# Design review: a minibinder for Geosporobacter glycerol dehydratase

Target, possibly a single domain of the enzyme: MAINAKITKPHINVFYHKGSIIAESFNHVIWGIEEEGIPYVIEGKQEETALELACLGAESSNLGVGIGIGKDGLLILHYNKLQKDHPLFRIKLKDSAETLRKIGANAARLVKGIPFKAI

Starting binder, 67 residues: PSPEERKEWMRSLLQALLKIFIEENGLSEKDVKKAEKFLEKMEKTLGKDPDKQIEEFIKFMDKIKNQ

A model of the two together, with the target as the first chain:
Amino acid sequence: MAINAKITKPHINVFYHKGSIIAESFNHVIWGIEEEGIPYVIEGKQEETALELACLGAESSNLGVGIGIGKDGLLILHYNKLQKDHPLFRIKLKDSAETLRKIGANAARLVKGIPFKAI
Amino acid sequence: PSPEERKEWMRSLLQALLKIFIEENGLSEKDVKKAEKFLEKMEKTLGKDPDKQIEEFIKFMDKIKNQ
């Protein structure tokens, strides 16, 4: 068994503002990713805005895909081949469970190269 | 994915990108039509060079934003 190996499998990053966002609040996003079958990592961060978190997530993802959930409950899906001021999708955590699930699915579909669900 | 699937993916991606750009910048109907026409011109070659086509579309949108 590998010891001290940090195994970084290609994955989507889901970064949220630690302290104001509870991970359970975006469970439907995660379930959307899982339904499409792409690996993901969830991590609480110090950054406050959805855009910063999504960009950081996309930049540090080998798949180039990041979801950021900001202090104010804004959620952004970003693709690292886009410029940082050009997010791909933006929703709010208070949006419907269906909308949350769709954006998670779309993060995975971005990786898979298949058309997005309408949001 | 097939060539048709890549084309559909690219169309879906650029349409999503345009939708949020329109919303963020409050584009006029005239500017929306300009962007839609630009996408129509890209349709013939869509998916052949995704990275270049993404870059070209973003540059076009930024040009609209800065007019």

The site is mostly loop and strand. It includes the target's hydrophobic Y79, L82, L88, F89, L110 and F116, alongside its polar K81, Q83, D85, H86 and R90. The binder meets it with helices 1 and 3. All structures, and all gains or losses in binding, are computed rather than measured. Each round modifies the best design so far, called the baseline.

## Round 1: A16E and M61F

Binder A16, in helix 1, rests against target L88, F89 and F116, while M61, in helix 3, grazes target H86. Predicted binding by the A16E/M61F variant trails the baseline badly. No reliable bound structure emerges. Burying a carboxylate among hydrophobic residues could be costly, but M61F may also be responsible.

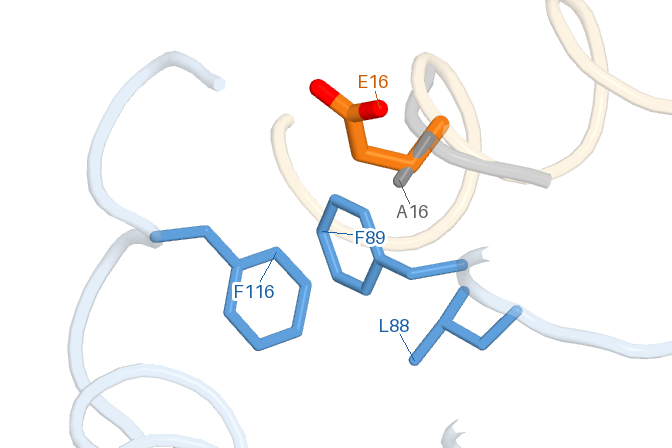
A16E beside target L88, F89 and F116, with the old side chain gray, the new one orange and target residues blue. Dashes in these pictures mark polar contacts in a single prediction; a bond that most other predictions lack is treated as absent in the text.

## Round 2: E24R and M61R

Binder E24, in helix 1, forms a salt bridge with target R90, and M61 lies at the edge of target H86. The E24R/M61R variant is predicted to bind far more loosely. Binder R61 gains hydrogen bonds to target Q83 and H86 and a salt bridge to D85. However, binder R24 now sets a positive charge beside target R90, a repulsion that plausibly outweighs those gains.

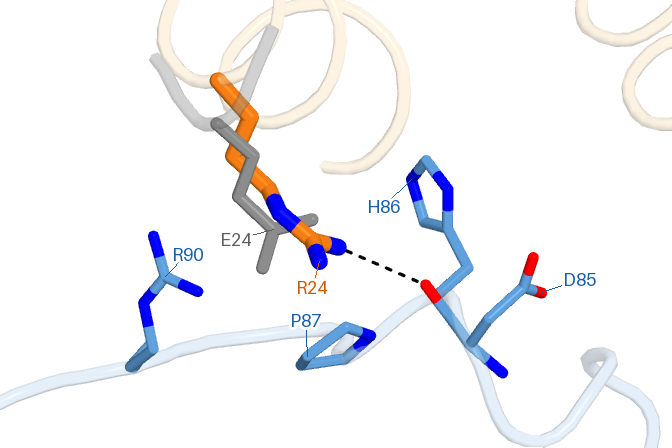
E24R with target D85, H86, P87 and R90.

## Round 3: P1K and D62E

Binder P1 makes no lasting target contact. D62, in helix 3, hydrogen-bonds to target H86 near the like-charged D85. With P1K and D62E, the modelled binder holds the target more tightly, and both substitutions enter the baseline. Binder E62 keeps the hydrogen bond and also lies against H86, while K1 finds no stable partner here. Glutamate's longer reach may help, though neither substitution is tested alone.

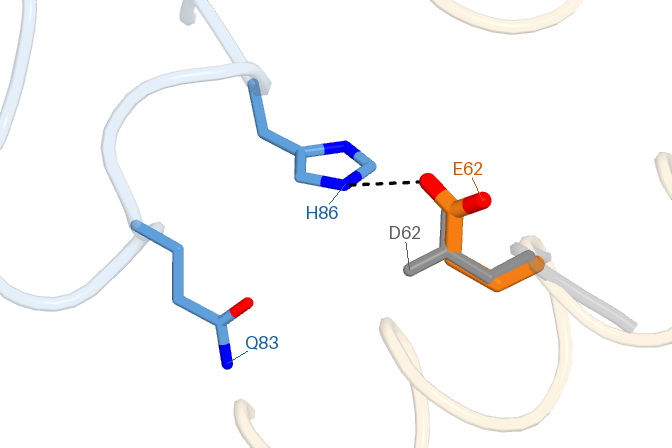
D62E with target Q83 and H86.

## Round 4: S12N and M61F

Binder S12, in helix 1, touches target P115 and hydrogen-bonds to the backbone of F116. M61 is peripheral. The S12N/M61F variant falls far short of the baseline in the prediction. Its placement is too uncertain to read contacts from. M61F is shared with round 1, which makes it suspect, but asparagine might also fit serine's space poorly.

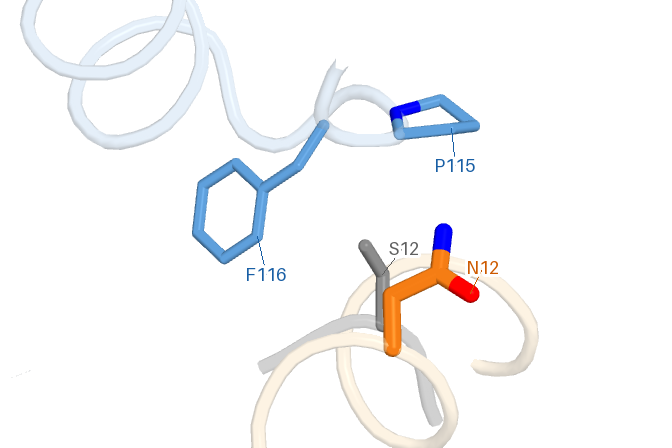
S12N with target P115 and F116.

## Round 5: L13M and E24R

Binder L13, in helix 1, nestles against target Y79, L88 and F116, and E24 pairs with target R90. Per the model, binding after L13M and E24R drops sharply. Methionine keeps leucine's partners, whereas arginine trades the salt bridge for a hydrogen bond to the target's D85 backbone. As in round 2, the lost charge pair is a likely cause, though unproven.

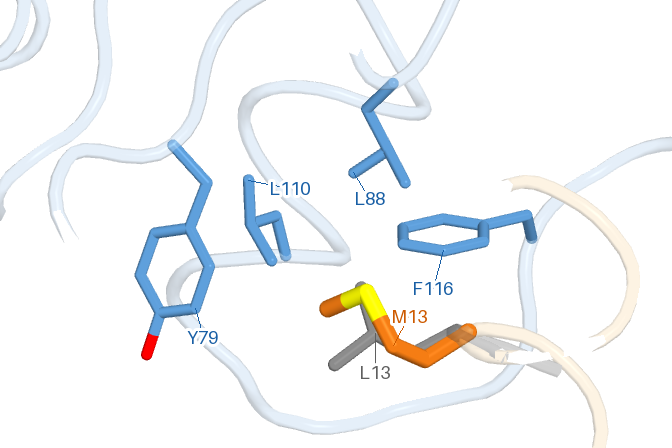
L13M with target Y79, L88, L110 and F116.

## Round 6: I20T

Binder I20, in helix 1, lies across target P87, L88, F89 and R90. For I20T, the predicted direction of binding is upward, and the substitution joins the baseline. Threonine retains contact with target P87 and L88 and adds a hydrogen bond to the L88 backbone. Its hydroxyl probably satisfies a polar group at the strand's edge, which isoleucine can only cover.

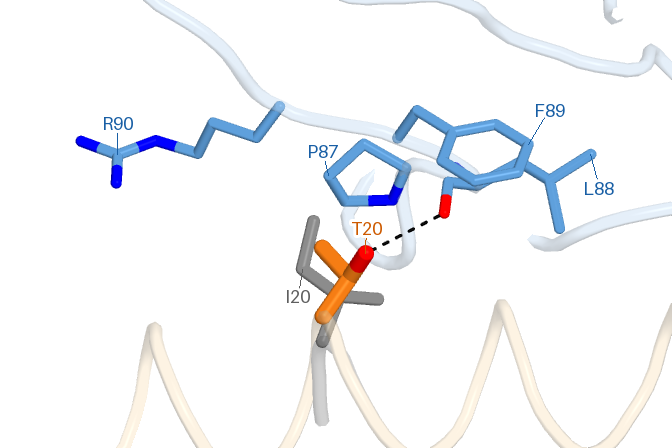
I20T with target P87, L88, F89 and R90.

## Round 7: S12Y and L17V

Binder S12 hydrogen-bonds to the target's F116 backbone, and L17, also in helix 1, touches target L82 and H86. Computed binding by the S12Y/L17V variant lags the baseline. Valine keeps both partners, while tyrosine leans on target P115 and F116 without the hydrogen bond. That loss may explain the decline, although the shorter valine could contribute.

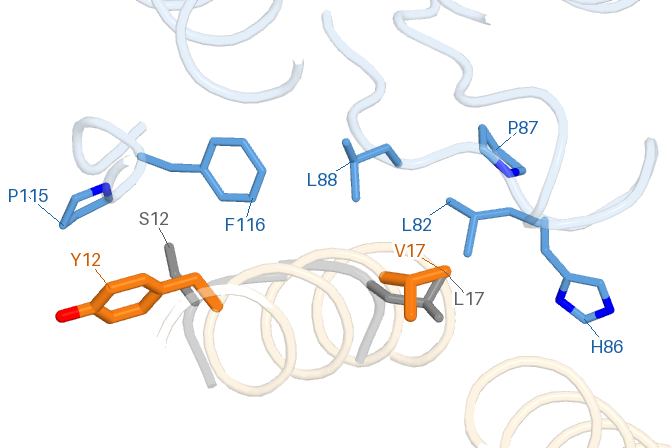
L17V and S12Y with target L82, H86, P87, L88, P115 and F116.

## Round 8: L13W and A16I

Binder L13 and A16 sit a helical turn apart, both against target L88 and F116. Together, L13W and A16I are expected to loosen binding greatly. The variant has no dependable docked arrangement. Enlarging two neighbors probably overfills the space and holds the helix away.

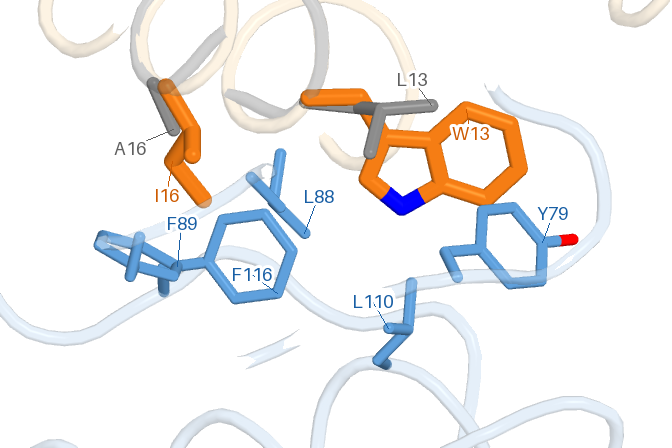
L13W and A16I laid onto the earlier design's pose, with target Y79, L88, F89, L110 and F116.

## Round 9: L13Y

Binder L13 occupies the patch formed by target Y79, L88 and F116. With L13Y, the binder is predicted to hold the target more loosely. Tyrosine additionally reaches target L82 and L110, but binder D51 loses its salt bridge to target K81, and binder I58 leaves target L82 and Q83. The ring seems to gain its contacts by displacing helix 3.

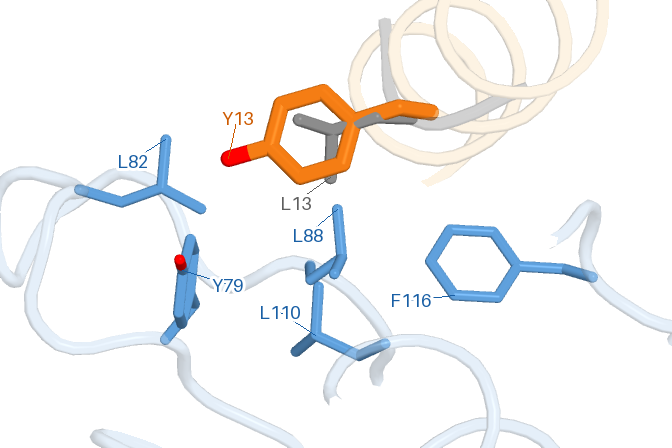
L13Y with target Y79, L82, L88, L110 and F116.

## Round 10: K37E

Binder K37, in helix 2, has no persistent target contact. The K37E variant performs much like the baseline in the prediction and is not retained. Glutamate is equally uninvolved, so the charge reversal is presumably too remote to matter.

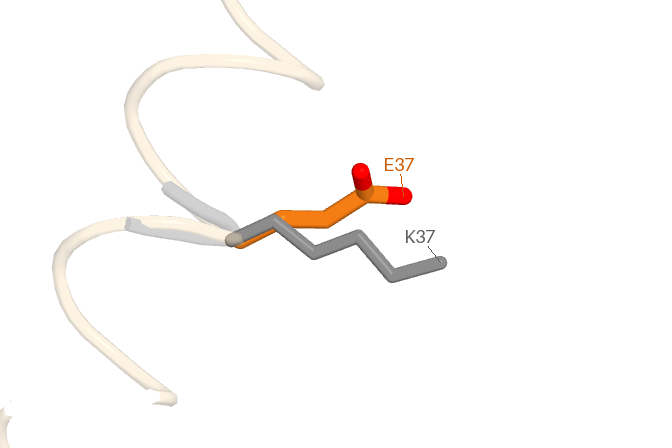
K37E, with no target residue close enough to draw.

## Round 11: K1M and E62N

In the current baseline, binder K1 touches target G113, and E62 hydrogen-bonds to target H86 near D85. Modelled binding after K1M and E62N moves neither up nor down appreciably, so the baseline stands. Methionine only brushes G113, while asparagine hydrogen-bonds to target Q83 and H86 and removes the like-charge pairing. Position 62 apparently need not be acidic, though opposing effects could cancel.

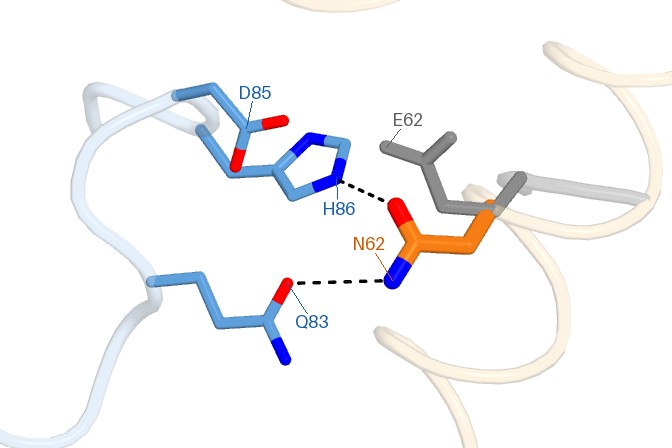
E62N with target Q83, D85 and H86.

## Round 12: L13K

Binder L13 contacts target Y79, L88 and F116. With L13K, predicted binding heads steeply downward. Lysine keeps only F116, and the salt bridge between binder D51 and target K81 disappears. A charged amine is probably ill suited to this hydrophobic patch.

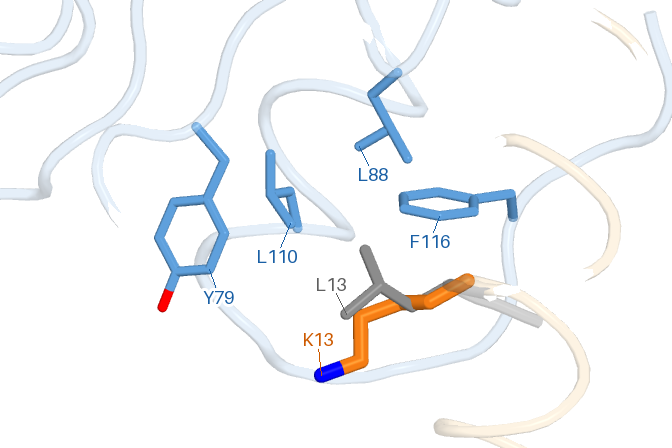
L13K with target Y79, L88, L110 and F116.

## Round 13: L17M

Binder L17 rests on target L82 and H86. Predicted binding by the L17M variant resembles the baseline, which keeps leucine. Methionine holds L82 but releases H86, which binder M61 now contacts. The position appears to tolerate a similarly sized hydrophobic residue.

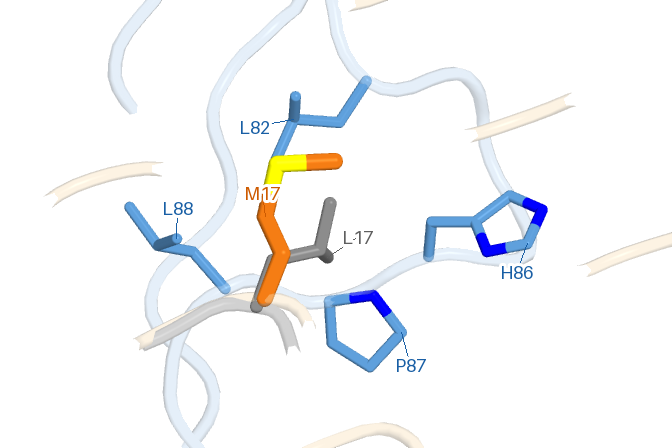
L17M with target L82, H86, P87 and L88.

## Round 14: S12D and L13I

Binder S12 hydrogen-bonds to the target's F116 backbone, next to L13 on target Y79, L88 and F116. The S12D/L13I variant is computed to bind much more loosely. Aspartate preserves a backbone hydrogen bond, while isoleucine touches target L110 and F116 but loses Y79 and L88. Either the added charge or the altered branching could be responsible.

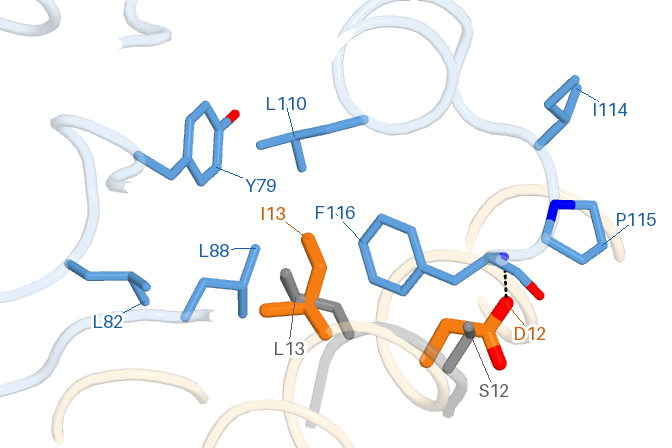
L13I and S12D with target Y79, L82, L88, L110, I114, P115 and F116.

## Round 15: L13V

Binder L13 spans target Y79, L88 and F116. With L13V, the modelled grip on the target weakens. Valine reaches only F116, and binder T20 no longer rests against target L88. Since tyrosine also falls short, the patch seems to need a particular size and shape as well as hydrophobicity.

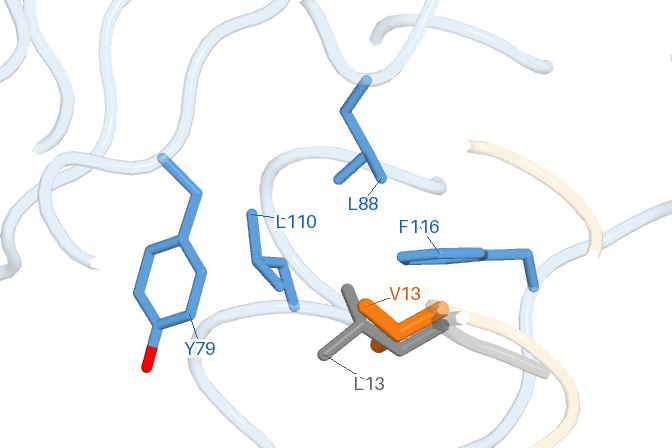
L13V with target Y79, L88, L110 and F116.

## Round 16: W9F and Q53N

Binder W9, in helix 1, lies against target G113 and I114, while Q53, in helix 3, has no regular target partner. The W9F/Q53N variant outperforms the baseline in the prediction, and both substitutions are kept. Phenylalanine retains tryptophan's contacts and adds target L110 and F116, while asparagine stays off the interface. The smaller ring probably seats better, although Q53N could act indirectly.

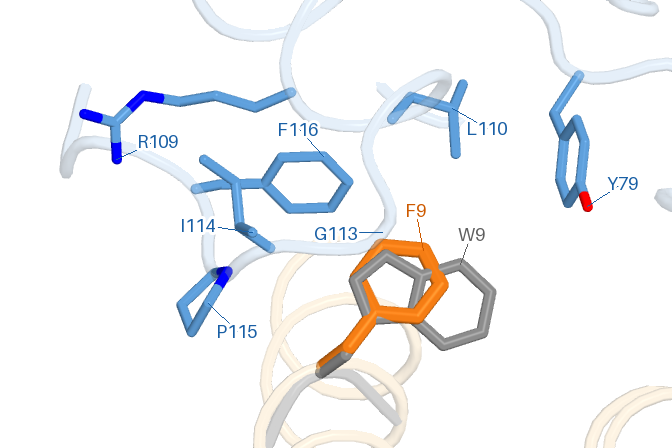
W9F with target Y79, R109, L110, G113, I114, P115 and F116.

## The resulting design

The best design overall carries P1K, W9F, I20T, Q53N and D62E. It is predicted to bind far better than the starting binder, with a confidently modelled interface.

Final sequence: KSPEERKEFMRSLLQALLKTFIEENGLSEKDVKKAEKFLEKMEKTLGKDPDKNIEEFIKFMEKIKNQ

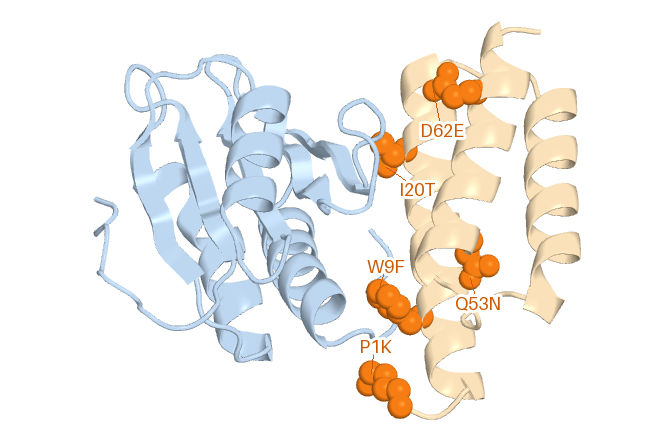
The final complex, target pale blue and binder pale orange, with side chains that differ from the start as orange spheres.

## What this target wants

The predictions favor a closely fitted hydrophobic face on binder helix 1: phenylalanine at 9 against target L110, I114 and F116, leucine at 13 against L88 and F116, and leucine or methionine at 17 against L82. Alanine is the safest choice at 16, although its replacements come only in pairs.

Around that face, they favor small hydroxyl residues that bond to the target backbone, namely binder S12 to F116 and T20 to L88. Binder E24 and D51 are best left acidic, opposite target R90 and K81. On helix 3, binder I54 and I58 cover target L82, and glutamate or asparagine at 62 hydrogen-bonds to target H86.

The predictions discourage charge, an aromatic ring or a shorter side chain at binder position 13. With less certainty, they also discourage bulk at 12 and 16, arginine at 24 and phenylalanine at 61.